# Binder edits against a Verrucomicrobiota lysozyme

The target was a lysozyme from Verrucomicrobiota, possibly a single domain of the protein.

Target sequence: MKPLHRLLLLALACLGGVSASAAESFPLTDDFVAYMKSVTNPHDFGRRDGKFFPYSTRYGRRIGYGRAVGDTALYRAGETPAAADQHLRSGLAATAAELATWLAREFPDRPFAALDRTQQELLVDHAYTEGVAQVNRAFAAAVLRADWDALLDDHLYVRGLGNWPDTIKNRAFGQRWIYGDKTKALRPLPRAG

Starting minibinder sequence: GKTDYDYLDDALFIFNKAFDKVDVEVDAMDAIEAQVRKTFDTNDKKEFEKELKKLIKLAKKKTKMSKKDIDKVEEELIKIFEEKLKRLRRQ

Co-folded model of the target and the binder:
């Protein structure tokens, strides 16, 4: 193989490797997507006439399953449920890719692709909800240590989790109810390894 | 505990539910949201009542909400504001 062809193949492999690695490390499942729909817009706000329209939160305008809207005029005709689903899926995939970059910087010994699926989903849920730039570092560290008991401890939840955002607390309980035995109030999340 | 943003969120919830019933236009939704924020951006009852009157007039003008539904929304918003005042007095 000539030297020029080797350089071209290396460049393609590097680009494909980065994109393929992010997509392969966090494939979306229907269960996770259904969970994310249930926590991002539990009341189906804006849902009318078979479409989604913008609705208001304290954080600004949203549409579909919690996607931020800058210009509401773009949605005068609404957004189909299929488009809202695709936007959620695309947003989760983009969040996972950005989160993987964030983790490589902040916790270089814990790459996203090497985490257990439960760790990945909890971090992506948090990062999608708050924005990757707004990831709570102490929460991320606890997830990386698999310190589920501290997050689910009733005393910590009732008194607050120190600086944990309310969305993190609600997500920890939601994770238990989706993936665990709902007859127990404080079932520990599965440990890595 | 509840913050000022929690009371605003309660008020927006009421309008989000009402809007889904009557197919409110996006421009009307935007105008009403701005007025809700203004109505709840005070701790003074007289200022709240003044801004609430504007909000109810805006809902009547810009939406197809029934008189009964508008009256119910107004009642709920007053309850939210009264609860906000009760919490401030306990501080």
């Amino acid at each position: 193989m000539k030297p020029l062809h080797r350089l071209l193949l290396l460049a393609l492999a590097c680009l494909g490797g980065v994109s393929a690695s992010a997509a392969e490390s966090f494939p979306l499942t229907d269960d996770f997507v259904a969970y994310m729909k249930s926590v991002t817009n539990p009341h189906d706000f804006g849902r009318r006439d078979g479409k989604f329209f913008p609705y208001s939160t304290r954080y600004g305008r949203r549409i579909g399953y919690g996607r931020a809207v800058g210009d509401t005029a773009l949605y005068r005709a609404g957004e189909t449920p299929a488009a809202a689903d695709q936007h959620l899926r695309s947003g989760l995939a983009a969040t996972a890719a950005e989160l993987a970059t964030w983790l490589a910087r902040e916790f270089p010994d814990r790459p996203f692709a090497a985490l257990d699926r439960t760790q990945q989903e909890l971090l992506v849920d948090h990062a999608y909800t708050e924005g990757v730039a707004q990831v709570n570092r102490a929460f991320a560290a606890a997830v990386l240590r698999a310190d589920w008991d501290a997050l689910l401890d009733d005393h910590l939840y009732v008194r607050g989790l120190g600086n944990w955002p309310d969305t993190i607390k609600n997500r920890a309980f939601g994770q238990r109810w989706i993936y665990g035995d709902k007859t127990k109030a404080l079932r520990p999340l599965p440990r890595a390894g | 505990g509840k913050t000022d943003y929690d009371y605003l969120d309660d008020a927006l919830f009421i309008f989000n539910k009402a809007f889904d019933k009557v197919d409110v236009e996006v421009d009307a939704m935007d105008a009403i949201e701005a007025q809700v924020r203004k109505t709840f951006d005070t701790n003074d009852k007289k200022e709240f009542e003044k801004e609430l009157k504007k909000l109810i007039k805006l809902a009547k003008k810009k939406t197809k909400m029934s008189k009964k539904d508008i009256d119910k929304v107004e009642e709920e918003l007053i309850k939210i504001f009264e609860e906000k005042l009760k919490r401030l007095r306990r501080q």

All structures and outcomes described here were computed, and no affinity was measured.

## The binder's first helix and adjoining loops

The V24I/V26M mutant was predicted to associate with the target less readily than its parent, the starting design, which was kept. In the parent, the backbone of binder loop residue V24 hydrogen-bonded to target R48, and V26, in the second helix, rested against target P54 and T72. The mutant could not be placed reliably on the target, so its contacts were unknown. Both edits added bulk, but crowding remained only a possible explanation.

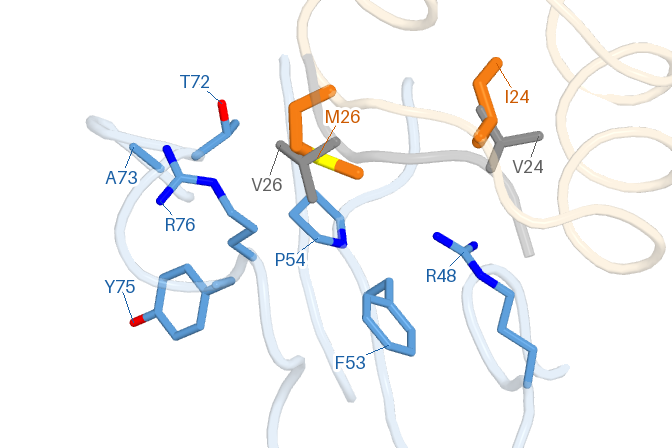
Binder edits V24I and V26M near target R48, P54, T72 and R76, with old side chains in gray, new ones in orange and target residues in blue. Here and below, any dashes link polar atoms that lie close in one sampled model; some don't hold up in repeat predictions, and the text doesn't count them.

With Y5F and D20N in place, the binder was predicted to bind more tightly, and this mutant became the parent. Binder F5 lay against target R58 as the tyrosine had. In the first helix, N20 gave up the aspartate's salt bridge to target R48, but kept a hydrogen bond to the backbone of target G46 and added one to that of D44. An amide can donate to backbone carbonyls where a carboxylate cannot, which may have suited this loop, although the two edits were not separated.

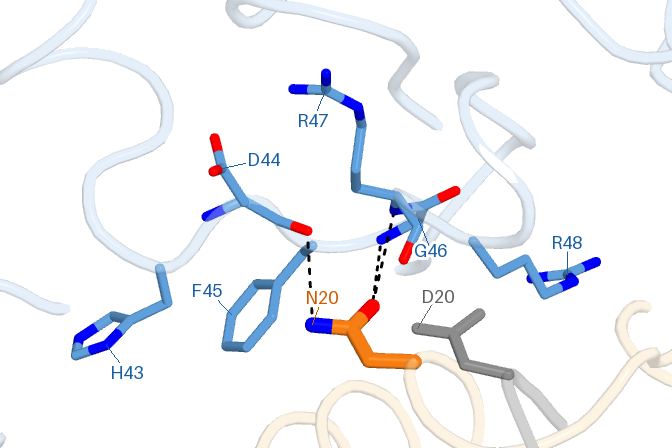
Binder edit D20N beside target residues H43 to R48.

The L12F/E25D mutant looked like an improvement in the predictions and became the next parent. In the first helix, binder L12 had touched target S56 and T57, and the phenylalanine extended this contact to R58. Loop position 25 made no lasting contact with either side chain. The broader aromatic surface was therefore the more evident explanation, though an indirect effect of E25D could not be excluded.

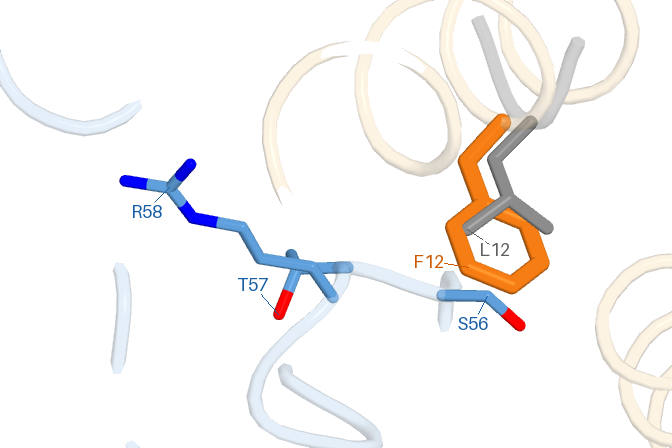
Binder edit L12F beside target S56, T57 and R58.

The F13L/D23L mutant was predicted to associate far less readily than the parent and was discarded. Binder F13, in the first helix, had lain against both H43 and F45 of the target, whereas leucine reached only F45. In the binder's loop, D23L replaced a salt bridge to target R48 with a glancing contact. Binder K17 also parted from target F45, and N20 from the H43 backbone. The reduced aromatic contact and the missing charge pair could each have contributed.

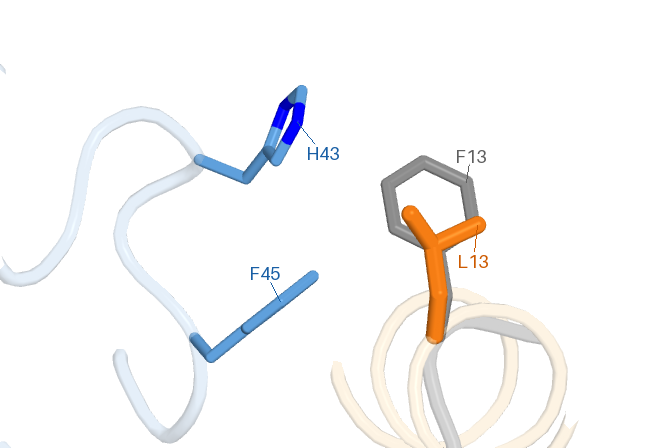
Binder edit F13L beside target H43 and F45.

## Both helices and the target's S56–R61 loop

Once K17R and D30W were introduced, modelled binding was much looser, and the parent was kept. Binder K17 had rested on target F45, which the arginine only grazed. In the second helix, W30 lay against target R61 and T72 and still hydrogen-bonded to T72, but could not reproduce the aspartate's salt bridge to R61. Binder V26 also drew away from target P54 and R76. Bulk seemed a poor substitute for charge at position 30, though K17R may have shared in the loss.

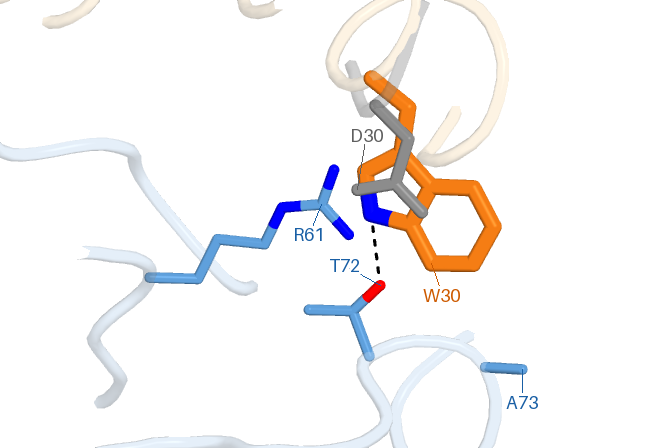
Binder edit D30W beside target R61, T72 and A73.

The F12Y/F19W mutant looked like a step backward in the predictions and was not retained. Binder Y12 covered target S56, T57 and R58 as phenylalanine had, and position 19, also in the first helix, only brushed target R48 before and after. The losses lay in the second helix, where binder E33 no longer hydrogen-bonded to target S56, nor R37 to the T57 backbone. The added hydroxyl might have disturbed these bonds, but the edited residues' own contacts did not explain the result.

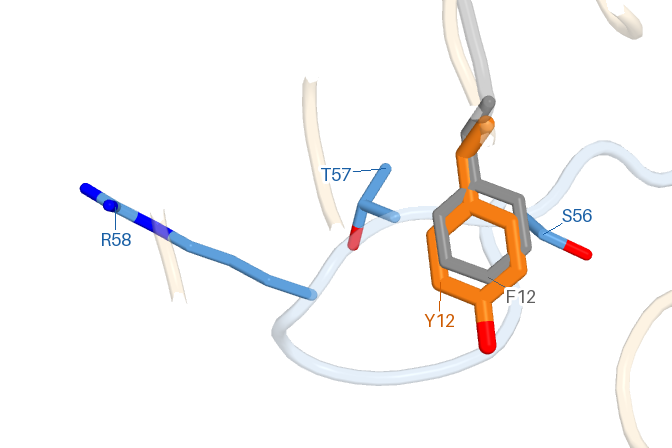
Binder edit F12Y beside target S56, T57 and R58.

The F12Y/E33L mutant was predicted to associate much less readily than the parent, which remained in use. Here binder Y12 touched target S56 and T57 but not R58. Binder L33 still lay against target S56 and R61, yet it had neither the glutamate's hydrogen bond to S56 nor its salt bridge to R61. Binder R37 again lost its bond to the target T57 backbone. The decline exceeded that of F12Y/F19W, consistent with position 33 needing a carboxylate, although the comparison did not isolate E33L.

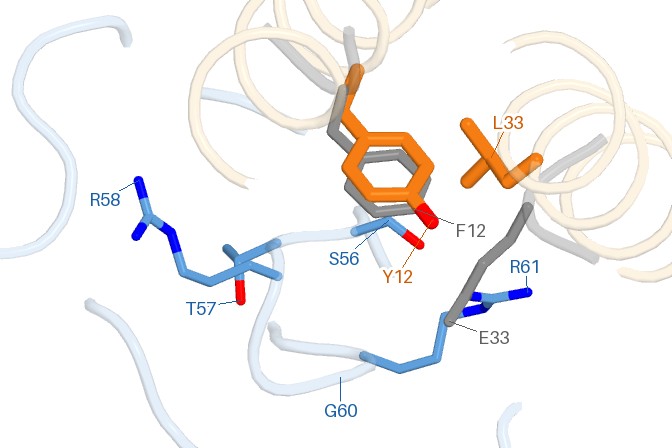
Binder edits F12Y and E33L beside target S56, T57, R58 and R61.

With F19H and R37K, the binder was expected to bind far more loosely, and neither edit was kept. Binder H19 remained at the margin of target R48. Binder R37 had hydrogen-bonded to the backbone of target T57 and R58, whereas lysine made no persistent contact. Binder D9 and N20 also lost bonds to the target backbone at R58 and H43, respectively. Since lysine preserved the positive charge, the reach and multiple donors of arginine's guanidinium group may have been what mattered.

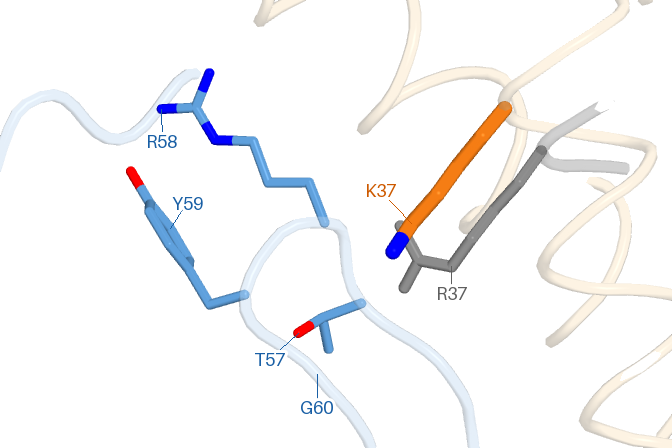
Binder edit R37K beside target T57, R58, Y59 and G60.

The F12Y/R37Q mutant looked like a setback in the predictions and was set aside. Binder Y12 again fell short of target R58, and Q37 did not replace the arginine's bonds to the T57 and R58 backbone. The salt bridge between binder D9 and target R58 also disappeared. Glutamine can donate hydrogen bonds but may have been too short here, and both edits plausibly loosened the hold on the same target loop.

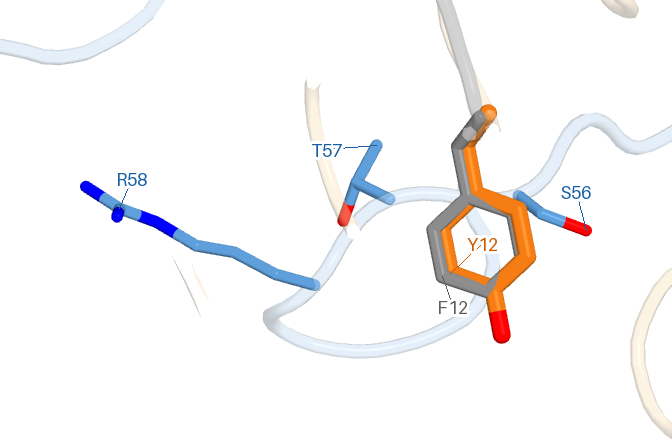
Binder edit F12Y beside target S56, T57 and R58.

## The target's H43–R48 loop and neighbouring contacts

The F13W/N20F mutant was predicted to associate far less readily than the parent and was dropped. In the parent, binder F13 lay against target H43 and F45, and N20 hydrogen-bonded to the backbone of H43, D44 and G46. No dependable binding arrangement emerged for the mutant. A phenylalanine side chain could not have made the asparagine's bonds, and two enlarged residues may have been too much for this loop to accommodate.

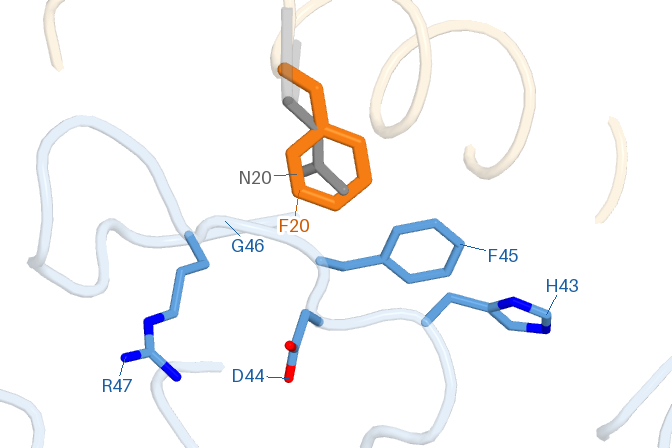
Binder edit N20F beside target residues H43 to R47.

Once N20M and D27W were made, the binder was predicted to bind more loosely, so the parent stood. Binder M20 rested against target D44 and F45 in place of the asparagine's hydrogen bonds to the backbone. In the second helix, W27 lay against target R76, with which the aspartate had formed a salt bridge. Each edit exchanged a specific polar interaction for surface contact, and together the exchanges apparently returned less than they cost.

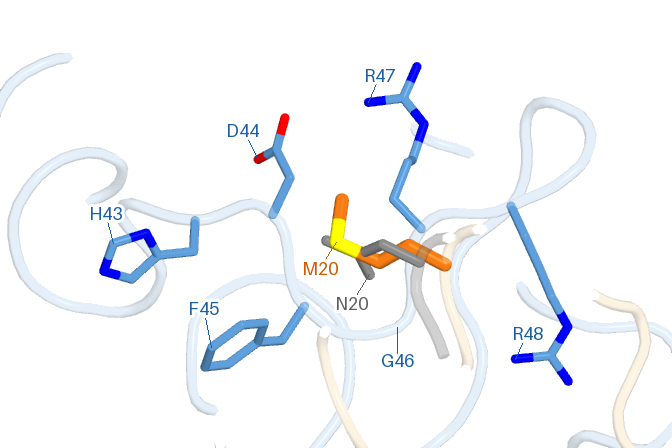
Binder edit N20M beside target residues H43 to R48.

The D9N/N16Y mutant looked like a large step backward in the predictions and was not pursued. Both positions lay in the first helix. Binder D9 had held target R58 through close contact, a salt bridge and a hydrogen bond to its backbone, while N16 had touched target F45 and Y55 and bonded to the S56 backbone. The mutant's placement was too uncertain to assign contacts. Removing the charge at position 9 or fitting a large ring at position 16 could have been responsible.

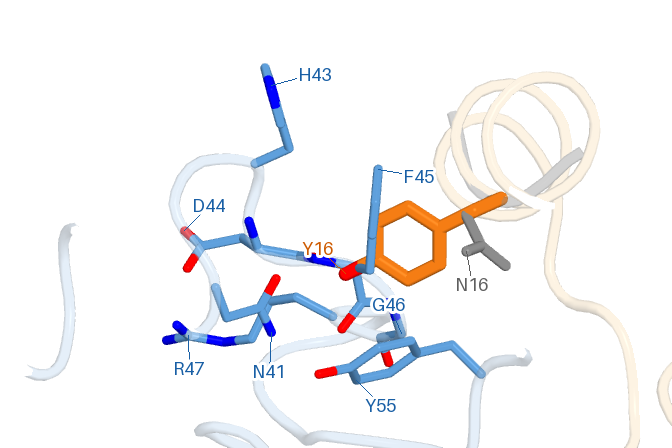
Binder edit N16Y near target H43, F45 and Y55, with the variant laid onto the parent's pose.

The F19W/R37A mutant was predicted to associate less readily than the parent, which was retained. Binder W19 gained a backbone-mediated hydrogen bond with target R48, but binder V24 lost its own bond to that residue. Alanine at binder position 37 made no lasting contact with the target's T57–R58 backbone, which arginine had held. As with lysine and glutamine, the missing bonds offered a likely reason, though the contacts did not explain why the lysine-containing mutant fared worst.

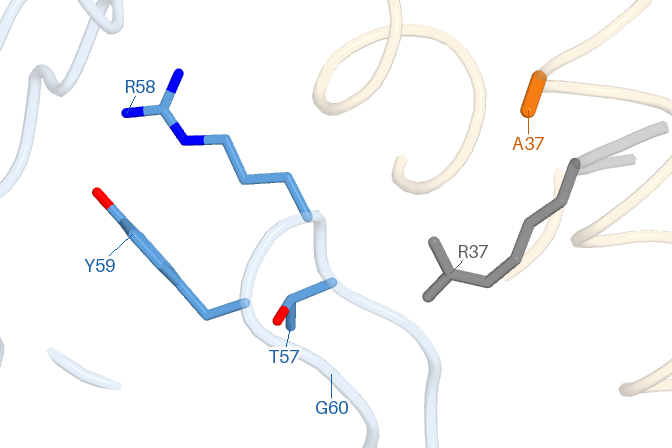
Binder edit R37A beside target T57, R58, Y59 and G60.

## Binder position 33 and the interface margins

With F13M and E33R in place, computed binding was much looser, and the parent was kept. The mutant found no trustworthy position on the target. F13M removed the binder's aromatic ring from beside target H43 and F45. E33R put a positive charge where the binder's glutamate had paired with target R61 and hydrogen-bonded to S56. Repulsion between the arginines was plausible, but could not be distinguished from loss of the ring.

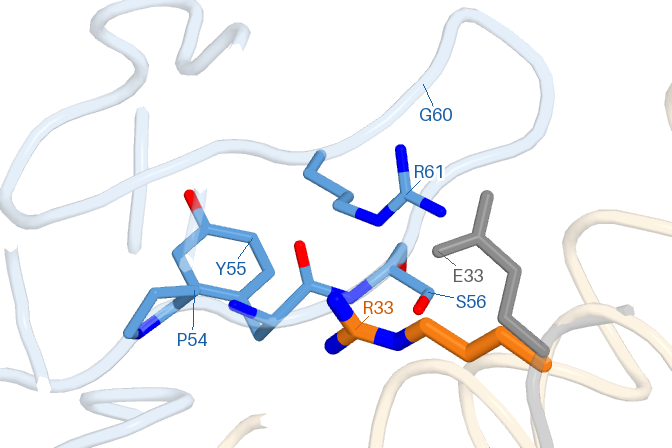
Binder edit E33R near target S56 and R61, with the variant laid onto the parent's pose.

The V22G/E33D mutant looked like an advance in the predictions and became the parent. Binder loop position 22 barely reached target R48 before or after. Binder D33 lay less closely against target S56 but preserved the hydrogen bond to it and the salt bridge to R61. The binder shifted on the target: its D6 and L8 settled against target R58 as its F5 and F12 drew away, its F19 met target G46, and its N16 left target Y55. A shorter acid, a more flexible loop or both may have allowed this reseating.

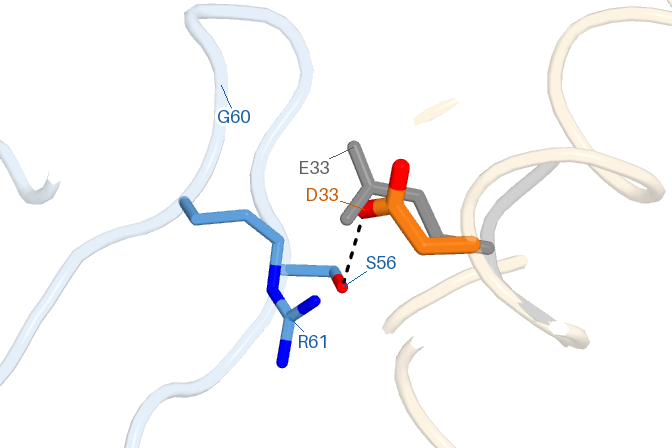
Binder edit E33D beside target S56, G60 and R61.

The K2L/V26S mutant was predicted to associate about as readily as the parent, which was not replaced. Position 2, in the binder's N-terminal loop, had no sustained target contact with either residue. Binder V26 had touched target F53, whereas serine lay against R76, and binder D30 gained a salt bridge to R76. These new contacts may have offset the lost one, suggesting that position 26 did not strictly need a hydrophobic side chain.

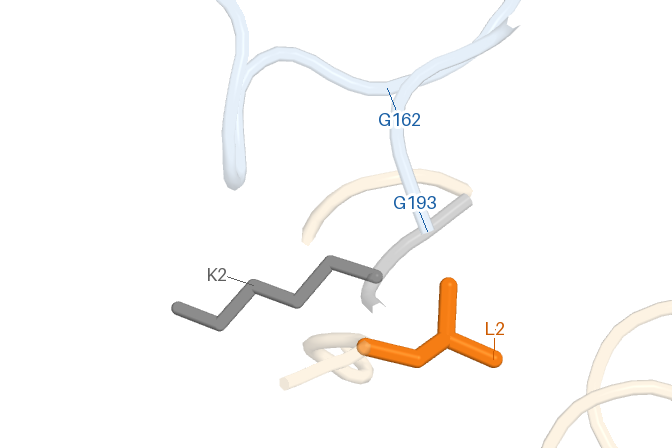
Binder edit K2L with target G162 and G193.

Once D4E and A59V were introduced, the binder was expected to bind more loosely, and the parent was kept. In the N-terminal loop, binder D4 had touched target W164 despite the nearby like charge of D166, but E4 made no stable contact. Position 59, in the third helix, stayed out of lasting contact throughout. The binder shifted again, bringing its V26 against target T72 and R76 while its F19 lost G46 and R48. Those losses and that of W164 may have outweighed the gains, but which edit moved the binder was unclear.

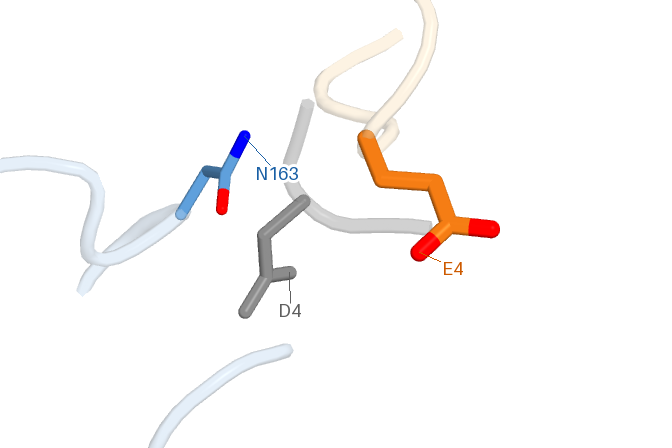
Binder edit D4E near target N163, with the old binder laid onto the new pose.

## The resulting complex

The best design was the V22G/E33D mutant, which also carried Y5F, D20N, L12F and E25D. It was predicted to bind far better than the starting design, and its interface was modelled with confidence.

Final sequence: GKTDFDYLDDAFFIFNKAFNKGDVDVDAMDAIDAQVRKTFDTNDKKEFEKELKKLIKLAKKKTKMSKKDIDKVEEELIKIFEEKLKRLRRQ

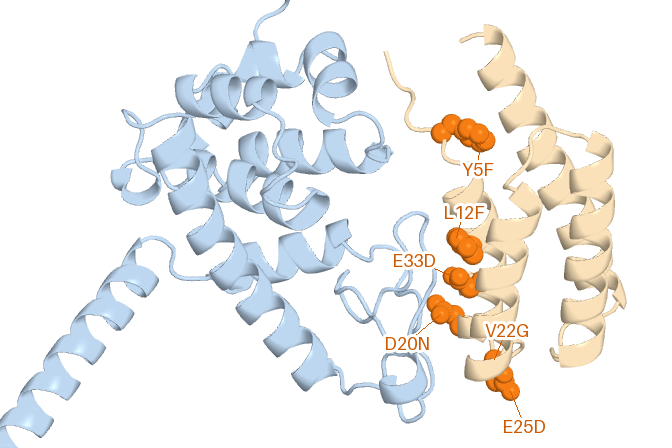
The whole final complex, with the target in pale blue, the binder in pale orange and side chains that differ from the start as orange spheres.

## What the target wanted from a binder

Because every mutant carried two edits, preferences at single positions were inferences. Along the target's H43–R48 loop, the predictions favored phenylalanine at binder position 13 against H43 and F45, and asparagine at 20 to hydrogen-bond with the backbone. Binder N16 and K17 also met target F45, while F19 lay against target G46, R48 and F53.

Along the target's S56–R61 loop, the predictions favored phenylalanine at binder position 12 and arginine at 37, which reached the T57 backbone. Acids faced the target's arginines: binder D6 and D9 paired with R58, D30 and D33 with R61, and D27 with R76.

The predictions disfavored mutants that neutralized or reversed the acids at binder positions 9, 27, 30 and 33, put large hydrophobic groups at 16 or 20, added a hydroxyl to F12, or replaced F13 or R37, even with similar residues. Overall, they favored a binder with well-fitted phenyl rings, hydrogen-bond donors directed at the target's loop backbones, and carboxylates opposite its arginines.